The target was the bacterial small ribosomal subunit protein bS18.

Target sequence: MRLRPGAQRKPSYLEEHRIDYIDYKDVKLLQRFLTPQGKILPRRLTRLTNIQQRQLTRAVKKARHLAMIPYHTDAEAY

Starting minibinder sequence: SIVDVVPANLPFYRERGPAVLRKTGAKRDEYLALVREEAIEDGLDPDASVAAHTREYEAYRQAIRAVLAQQ

Nothing here was measured: every structure and every effect on binding is a computed prediction.

## Variant 1: binder positions 27 and 34

Tyrosine in place of Lys27 and alanine in place of Leu34, both in the binder's second helix, were predicted to weaken binding. The tyrosine lay against target His65 and Tyr71, where the lysine had only grazed His65. Alanine, however, lost the leucine's packing against target Lys61, which may have outweighed that gain. The starting design remained the incumbent.

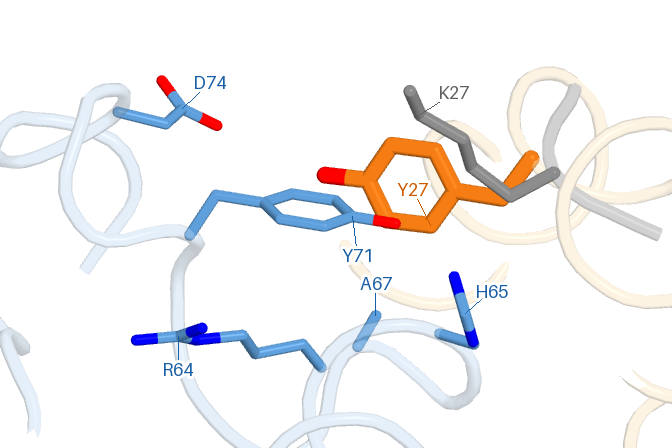
Tyrosine in place of Lys27 near target His65 and Tyr71, with the old side chain gray, the new one orange and target residues blue. Each close-up shows one of several predicted models, with close polar atoms joined by dashes; the text goes by what most predictions agree on, which may be fewer bonds.

## Variant 2: binder positions 13 and 41

With isoleucine in place of Tyr13 (first helix) and tryptophan in place of Glu41 (second helix), the modelled interaction got weaker. Isoleucine made fuller contact with target Met68, but the uncharged tryptophan gave up a salt bridge to target Arg54 and found no lasting partner. The binder also shifted, losing packing against target Lys61, Lys62 and Leu66.

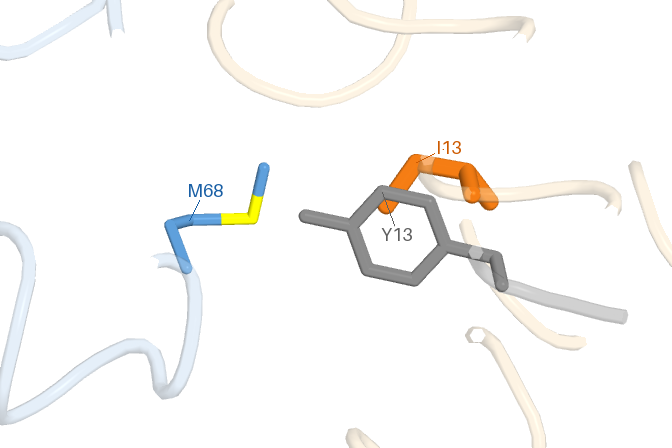
Isoleucine in place of Tyr13, with target Met68.

## Variant 3: binder positions 12 and 31

Tryptophan in place of Phe12 (first helix) and histidine in place of Tyr31 (second helix) left predicted binding about the same. Position 12 traded packing on target Met68 for a glancing contact with Ala67. The smaller, polar histidine lost target Leu66 but hydrogen-bonded to His65, so gains and losses may have cancelled. Neither edit was kept.

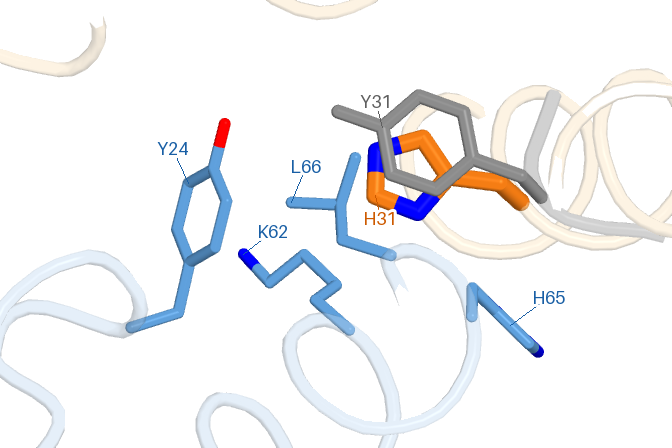
Histidine in place of Tyr31, with target Tyr24, Lys62, His65 and Leu66.

## Variant 4: binder positions 30 and 38

Aspartate in place of Glu30 and glutamine in place of Glu38, both in the second helix, were favored by the calculation. Position 30 still only brushed target His65. Glutamine gave up salt bridges to target Arg58 and Lys62 but formed hydrogen bonds with Arg58, including its backbone, while binder Glu41 gained a salt bridge to that arginine. An amide can both donate and accept hydrogen bonds, which may suit this spot, though neither edit was tested alone. This variant became the incumbent.

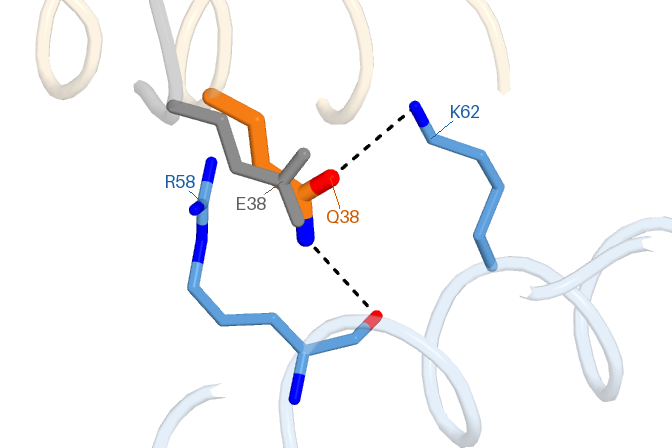
Glutamine in place of Glu38, with target Arg58 and Lys62.

## Variant 5: binder positions 2 and 5

Aspartate in place of Ile2 and isoleucine in place of Val5, in the N-terminal loop, were predicted to weaken binding greatly. Ile2 had rested on target Tyr24 and Leu66, and Val5 on target Lys25 and Met68. The variant could not be placed reliably on the target, possibly because a charged side chain suited that nonpolar patch poorly.

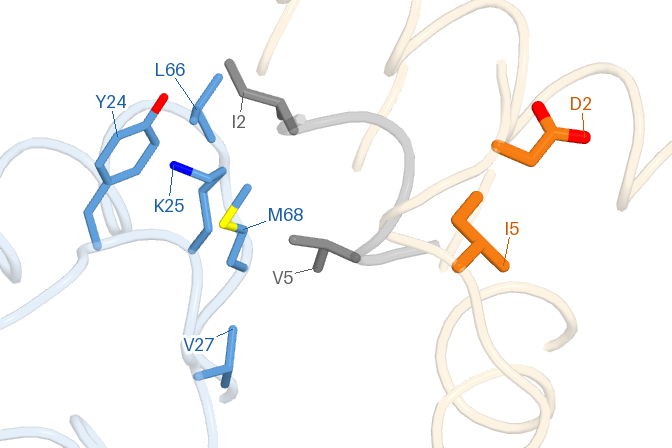
Aspartate in place of Ile2 and isoleucine in place of Val5, overlaid on the earlier pose near target Tyr24, Lys25, Leu66 and Met68.

## Variant 6: binder positions 1 and 19

Tryptophan in place of Ser1, at the N-terminus, and histidine in place of Ala19, in the second helix, were strongly disfavored by the calculation. Tryptophan leaned on target Lys25, which serine had hardly reached, and position 19 had no stable contact before or after. These contacts did not explain the decline.

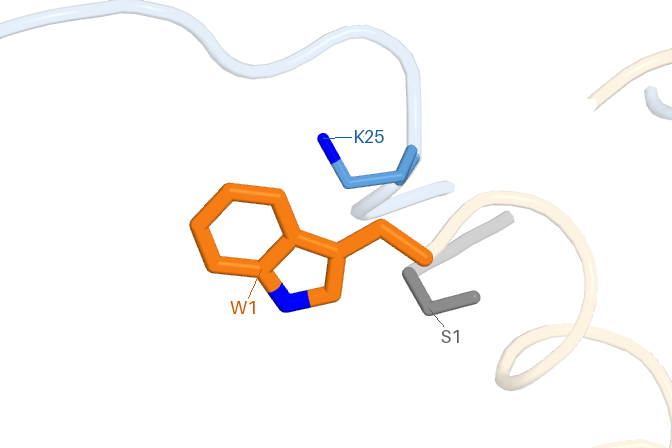
Tryptophan in place of Ser1, with target Lys25.

## Variant 7: binder position 23

Arginine in place of Lys23, in the second helix, made no appreciable difference to predicted binding. The incumbent's lysine had no persistent partner, whereas arginine packed against target Tyr71 and hydrogen-bonded to it. Added contact brought no clear benefit, and the lysine stayed.

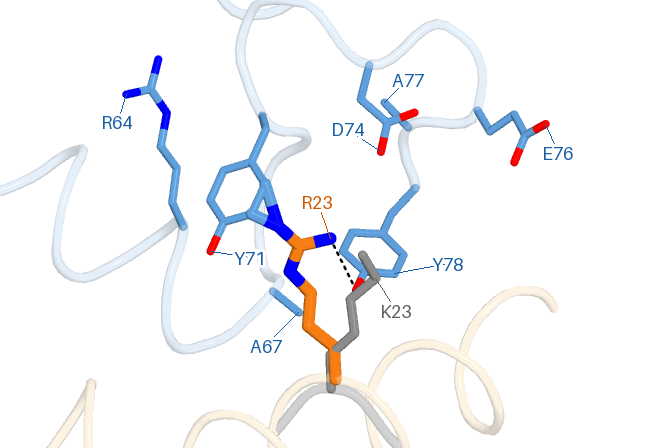
Arginine in place of Lys23, with target Tyr71 and nearby residues including Arg64 and Ala67.

## Variant 8: binder position 2

With serine in place of Ile2, in the N-terminal loop, the modelled interaction got much weaker. As in variant 5, no dependable binding arrangement emerged, this time from a single uncharged edit. This incumbent therefore seemed to need the isoleucine's nonpolar bulk against target Tyr24 and Leu66.

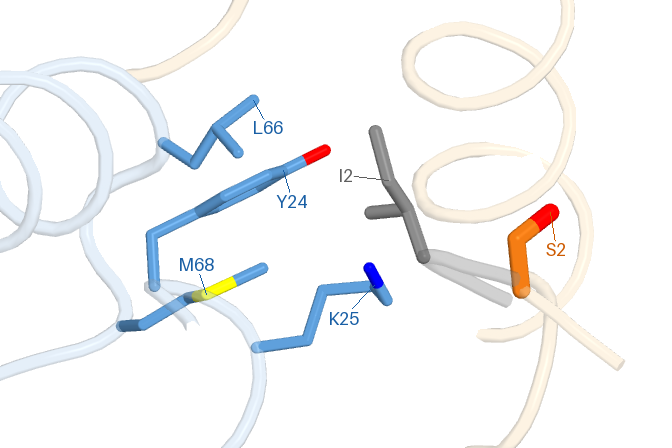
Serine in place of Ile2, overlaid on the earlier pose near target Tyr24 and Leu66.

## Variant 9: binder position 31

Phenylalanine in place of Tyr31, in the second helix, was predicted to strengthen binding. The ring kept its packing on target Lys62, His65 and Leu66. Binder His53 gained contacts with target Tyr24 and Lys62, while binder Ile2 let go of target Tyr24 and Leu66. Removing the hydroxyl may have let the neighboring side chains settle differently. The edit joined Asp30 and Gln38 in the incumbent.

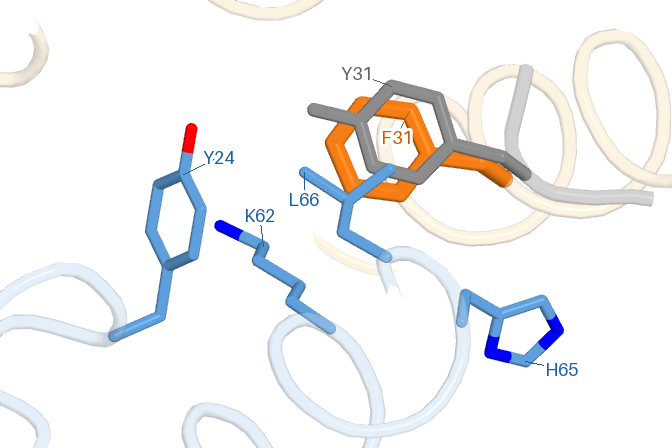
Phenylalanine in place of Tyr31, with target Tyr24, Lys62, His65 and Leu66.

## Variant 10: binder position 60

Isoleucine in place of Tyr60, in the third helix, was heavily disfavored by the calculation. Tyrosine had packed on target Leu66 and Met68 and hydrogen-bonded to the Leu66 backbone. Isoleucine, shorter and without a hydroxyl, kept only Met68, and binder Glu56 lost its hydrogen bond to target Tyr24. In this setting, nothing appeared to compensate.

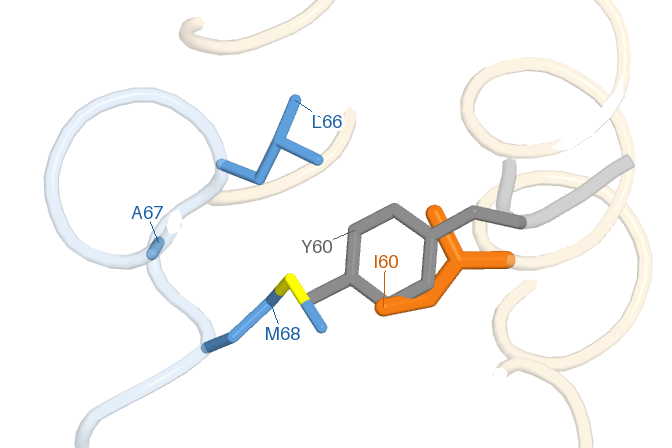
Isoleucine in place of Tyr60, with target Leu66, Ala67 and Met68.

## Variant 11: binder positions 7 and 24

Leucine in place of Pro7 (N-terminal loop) and valine in place of Thr24 (second helix) left the modelled interaction essentially unchanged. Position 7 made no regular contact either way. Valine, similar to threonine in shape, sat on the same target Leu66, suggesting that the hydroxyl mattered little. The incumbent was retained.

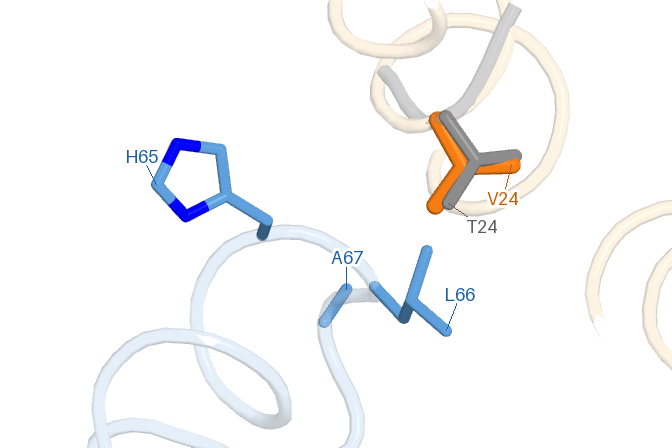
Valine in place of Thr24, with target His65, Leu66 and Ala67.

## Variant 12: binder positions 22 and 60

Glutamate in place of Arg22 (second helix) and isoleucine in place of Tyr60 (third helix) were predicted to weaken binding sharply. Neither residue at position 22 engaged the target consistently. The binder moved, and Ile60 met target Lys25 instead of Leu66 and Met68. New hydrogen bonds from binder Asn9 apparently did not repay the loss.

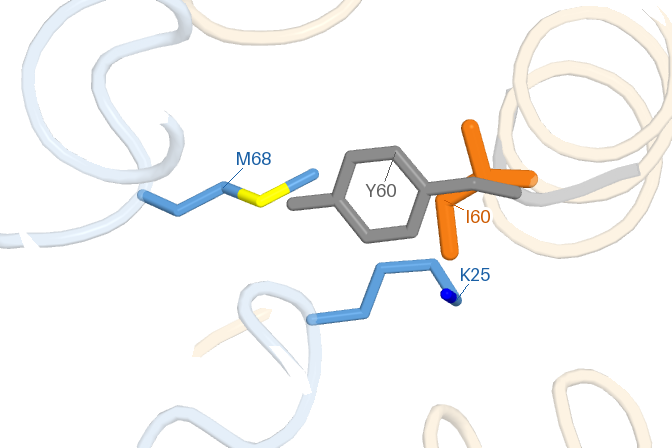
Isoleucine in place of Tyr60 near target Lys25 and Met68, with the old binder overlaid on the new pose.

## Variant 13: binder positions 12 and 16

With leucine in place of Phe12 and leucine in place of Arg16, both in the first helix, the modelled interaction got far weaker. In the incumbent, Phe12 lay on target Pro70 and Arg16 on target Tyr78. The shorter leucines lost the first contact and nearly all of the second, and binder Glu56 disengaged from target Tyr24 and Lys25. Either edit could have been responsible.

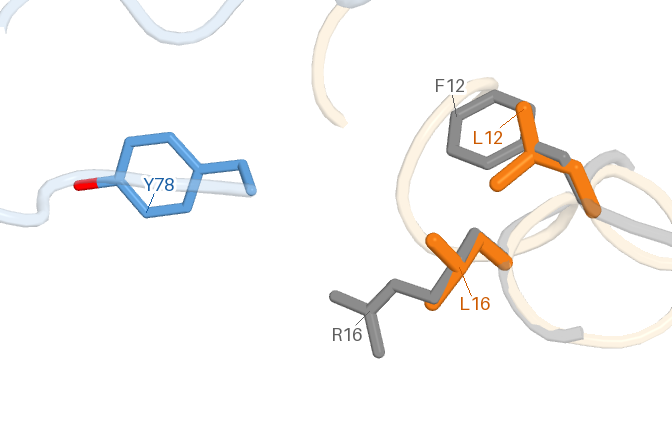
Leucines in place of Phe12 and Arg16 near target Tyr78, with the old binder overlaid on the new pose.

## Variant 14: binder positions 12 and 31

Valine in place of Phe12 (first helix) and tyrosine in place of Phe31 (second helix) were strongly disfavored by the calculation. Valine did not hold on to target Pro70. Tyrosine kept the ring's usual partners, but binder His53 lost the packing on target Tyr24 and Lys62 gained in variant 9. This fitted a preference for phenylalanine at 31, though valine may have contributed.

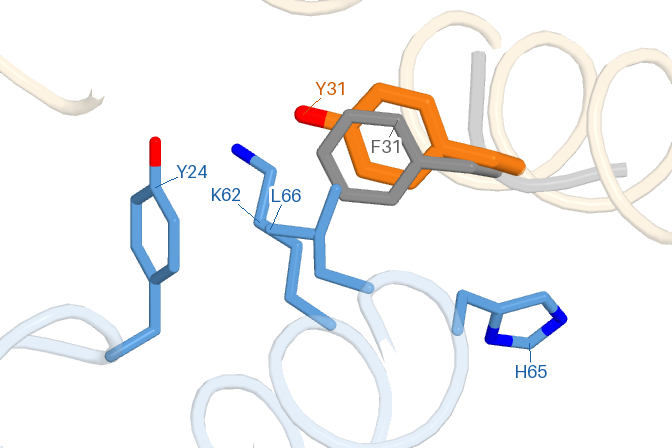
Tyrosine in place of Phe31, with target Tyr24, Lys62, His65 and Leu66.

## Variant 15: binder positions 12 and 60

Glycine in place of Phe12 (first helix) and isoleucine in place of Tyr60 (third helix) were predicted to strengthen binding. Target Pro70 lost its partner, and the binder shifted. Ile60 now packed on both target Leu66 and Met68. Binder Tyr13 hydrogen-bonded to the target Leu66 backbone, as Tyr60 once had, and binder Arg16 to the target Ala67 backbone.

Since isoleucine alone had fared badly, the gain seemed to require glycine, which perhaps made room for the first helix to reposition. Glycine was never tested alone. Both edits entered the incumbent.

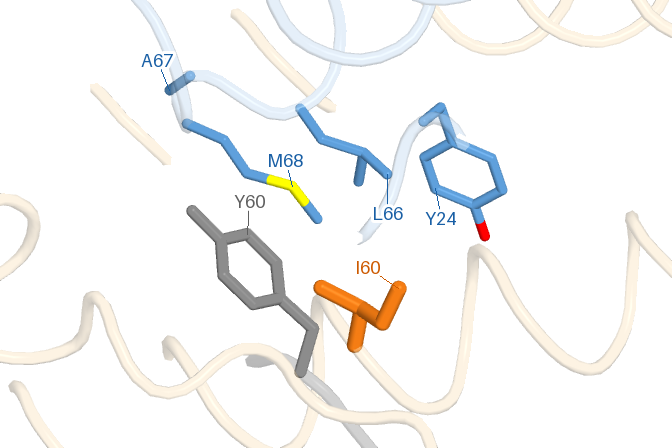
Isoleucine in place of Tyr60, with target Tyr24, Leu66, Ala67 and Met68.

## Variant 16: binder positions 7 and 37

With lysine in place of Pro7 (N-terminal loop) and threonine in place of Glu37 (second helix), the modelled interaction got much weaker. Position 7 still had no steady partner. The short, neutral threonine lost glutamate's packing and salt bridge with target Arg58, a plausible cause. The binder shifted and lost contacts with target His65 and Ala67, although binder Asp42 paired with target Arg58.

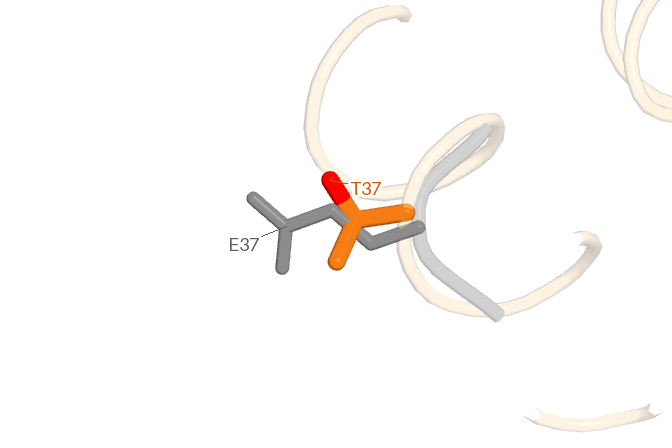
Threonine in place of Glu37, with the old binder overlaid on the new pose and no target residue near enough to draw.

## What the target wants

Variant 15 was the best overall, with a confidently modelled interface and far stronger predicted binding than the start. It carried Gly12, Asp30, Phe31, Gln38 and Ile60.

Final sequence: SIVDVVPANLPGYRERGPAVLRKTGAKRDDFLALVREQAIEDGLDPDASVAAHTREYEAIRQAIRAVLAQQ

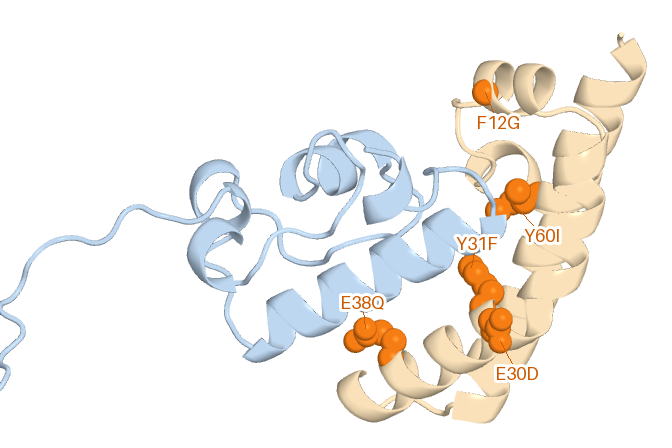
The final complex, with the target pale blue, the binder pale orange and side chains that differ from the start as orange spheres.

The predictions favored nonpolar cover for target Leu66 and its neighbors: binder Phe31 against target Tyr24, Lys62, His65 and Leu66, binder Leu34 along target Arg58, Lys61 and Lys62, and binder Ile60 on target Leu66 and Met68. Isoleucine at 60 was favored only alongside Gly12.

Polar partners completed the modelled interface. Binder Tyr13, Arg16 and Tyr57 hydrogen-bonded to the target backbone from His65 to Ala67, and binder Glu56 engaged target Tyr24 and Lys25. Target Arg54 and Arg58 were best served by acidic side chains at binder positions 37 and 41, with a neutral amide at 38.

The calculation disfavored variants that removed those acids, shortened binder Leu34 or Arg16, or dropped Tyr60 without another partner for the target Leu66 backbone, though most of this evidence came from paired edits. Polar residues at binder position 2 were also disfavored while that position packed on target Tyr24 and Leu66.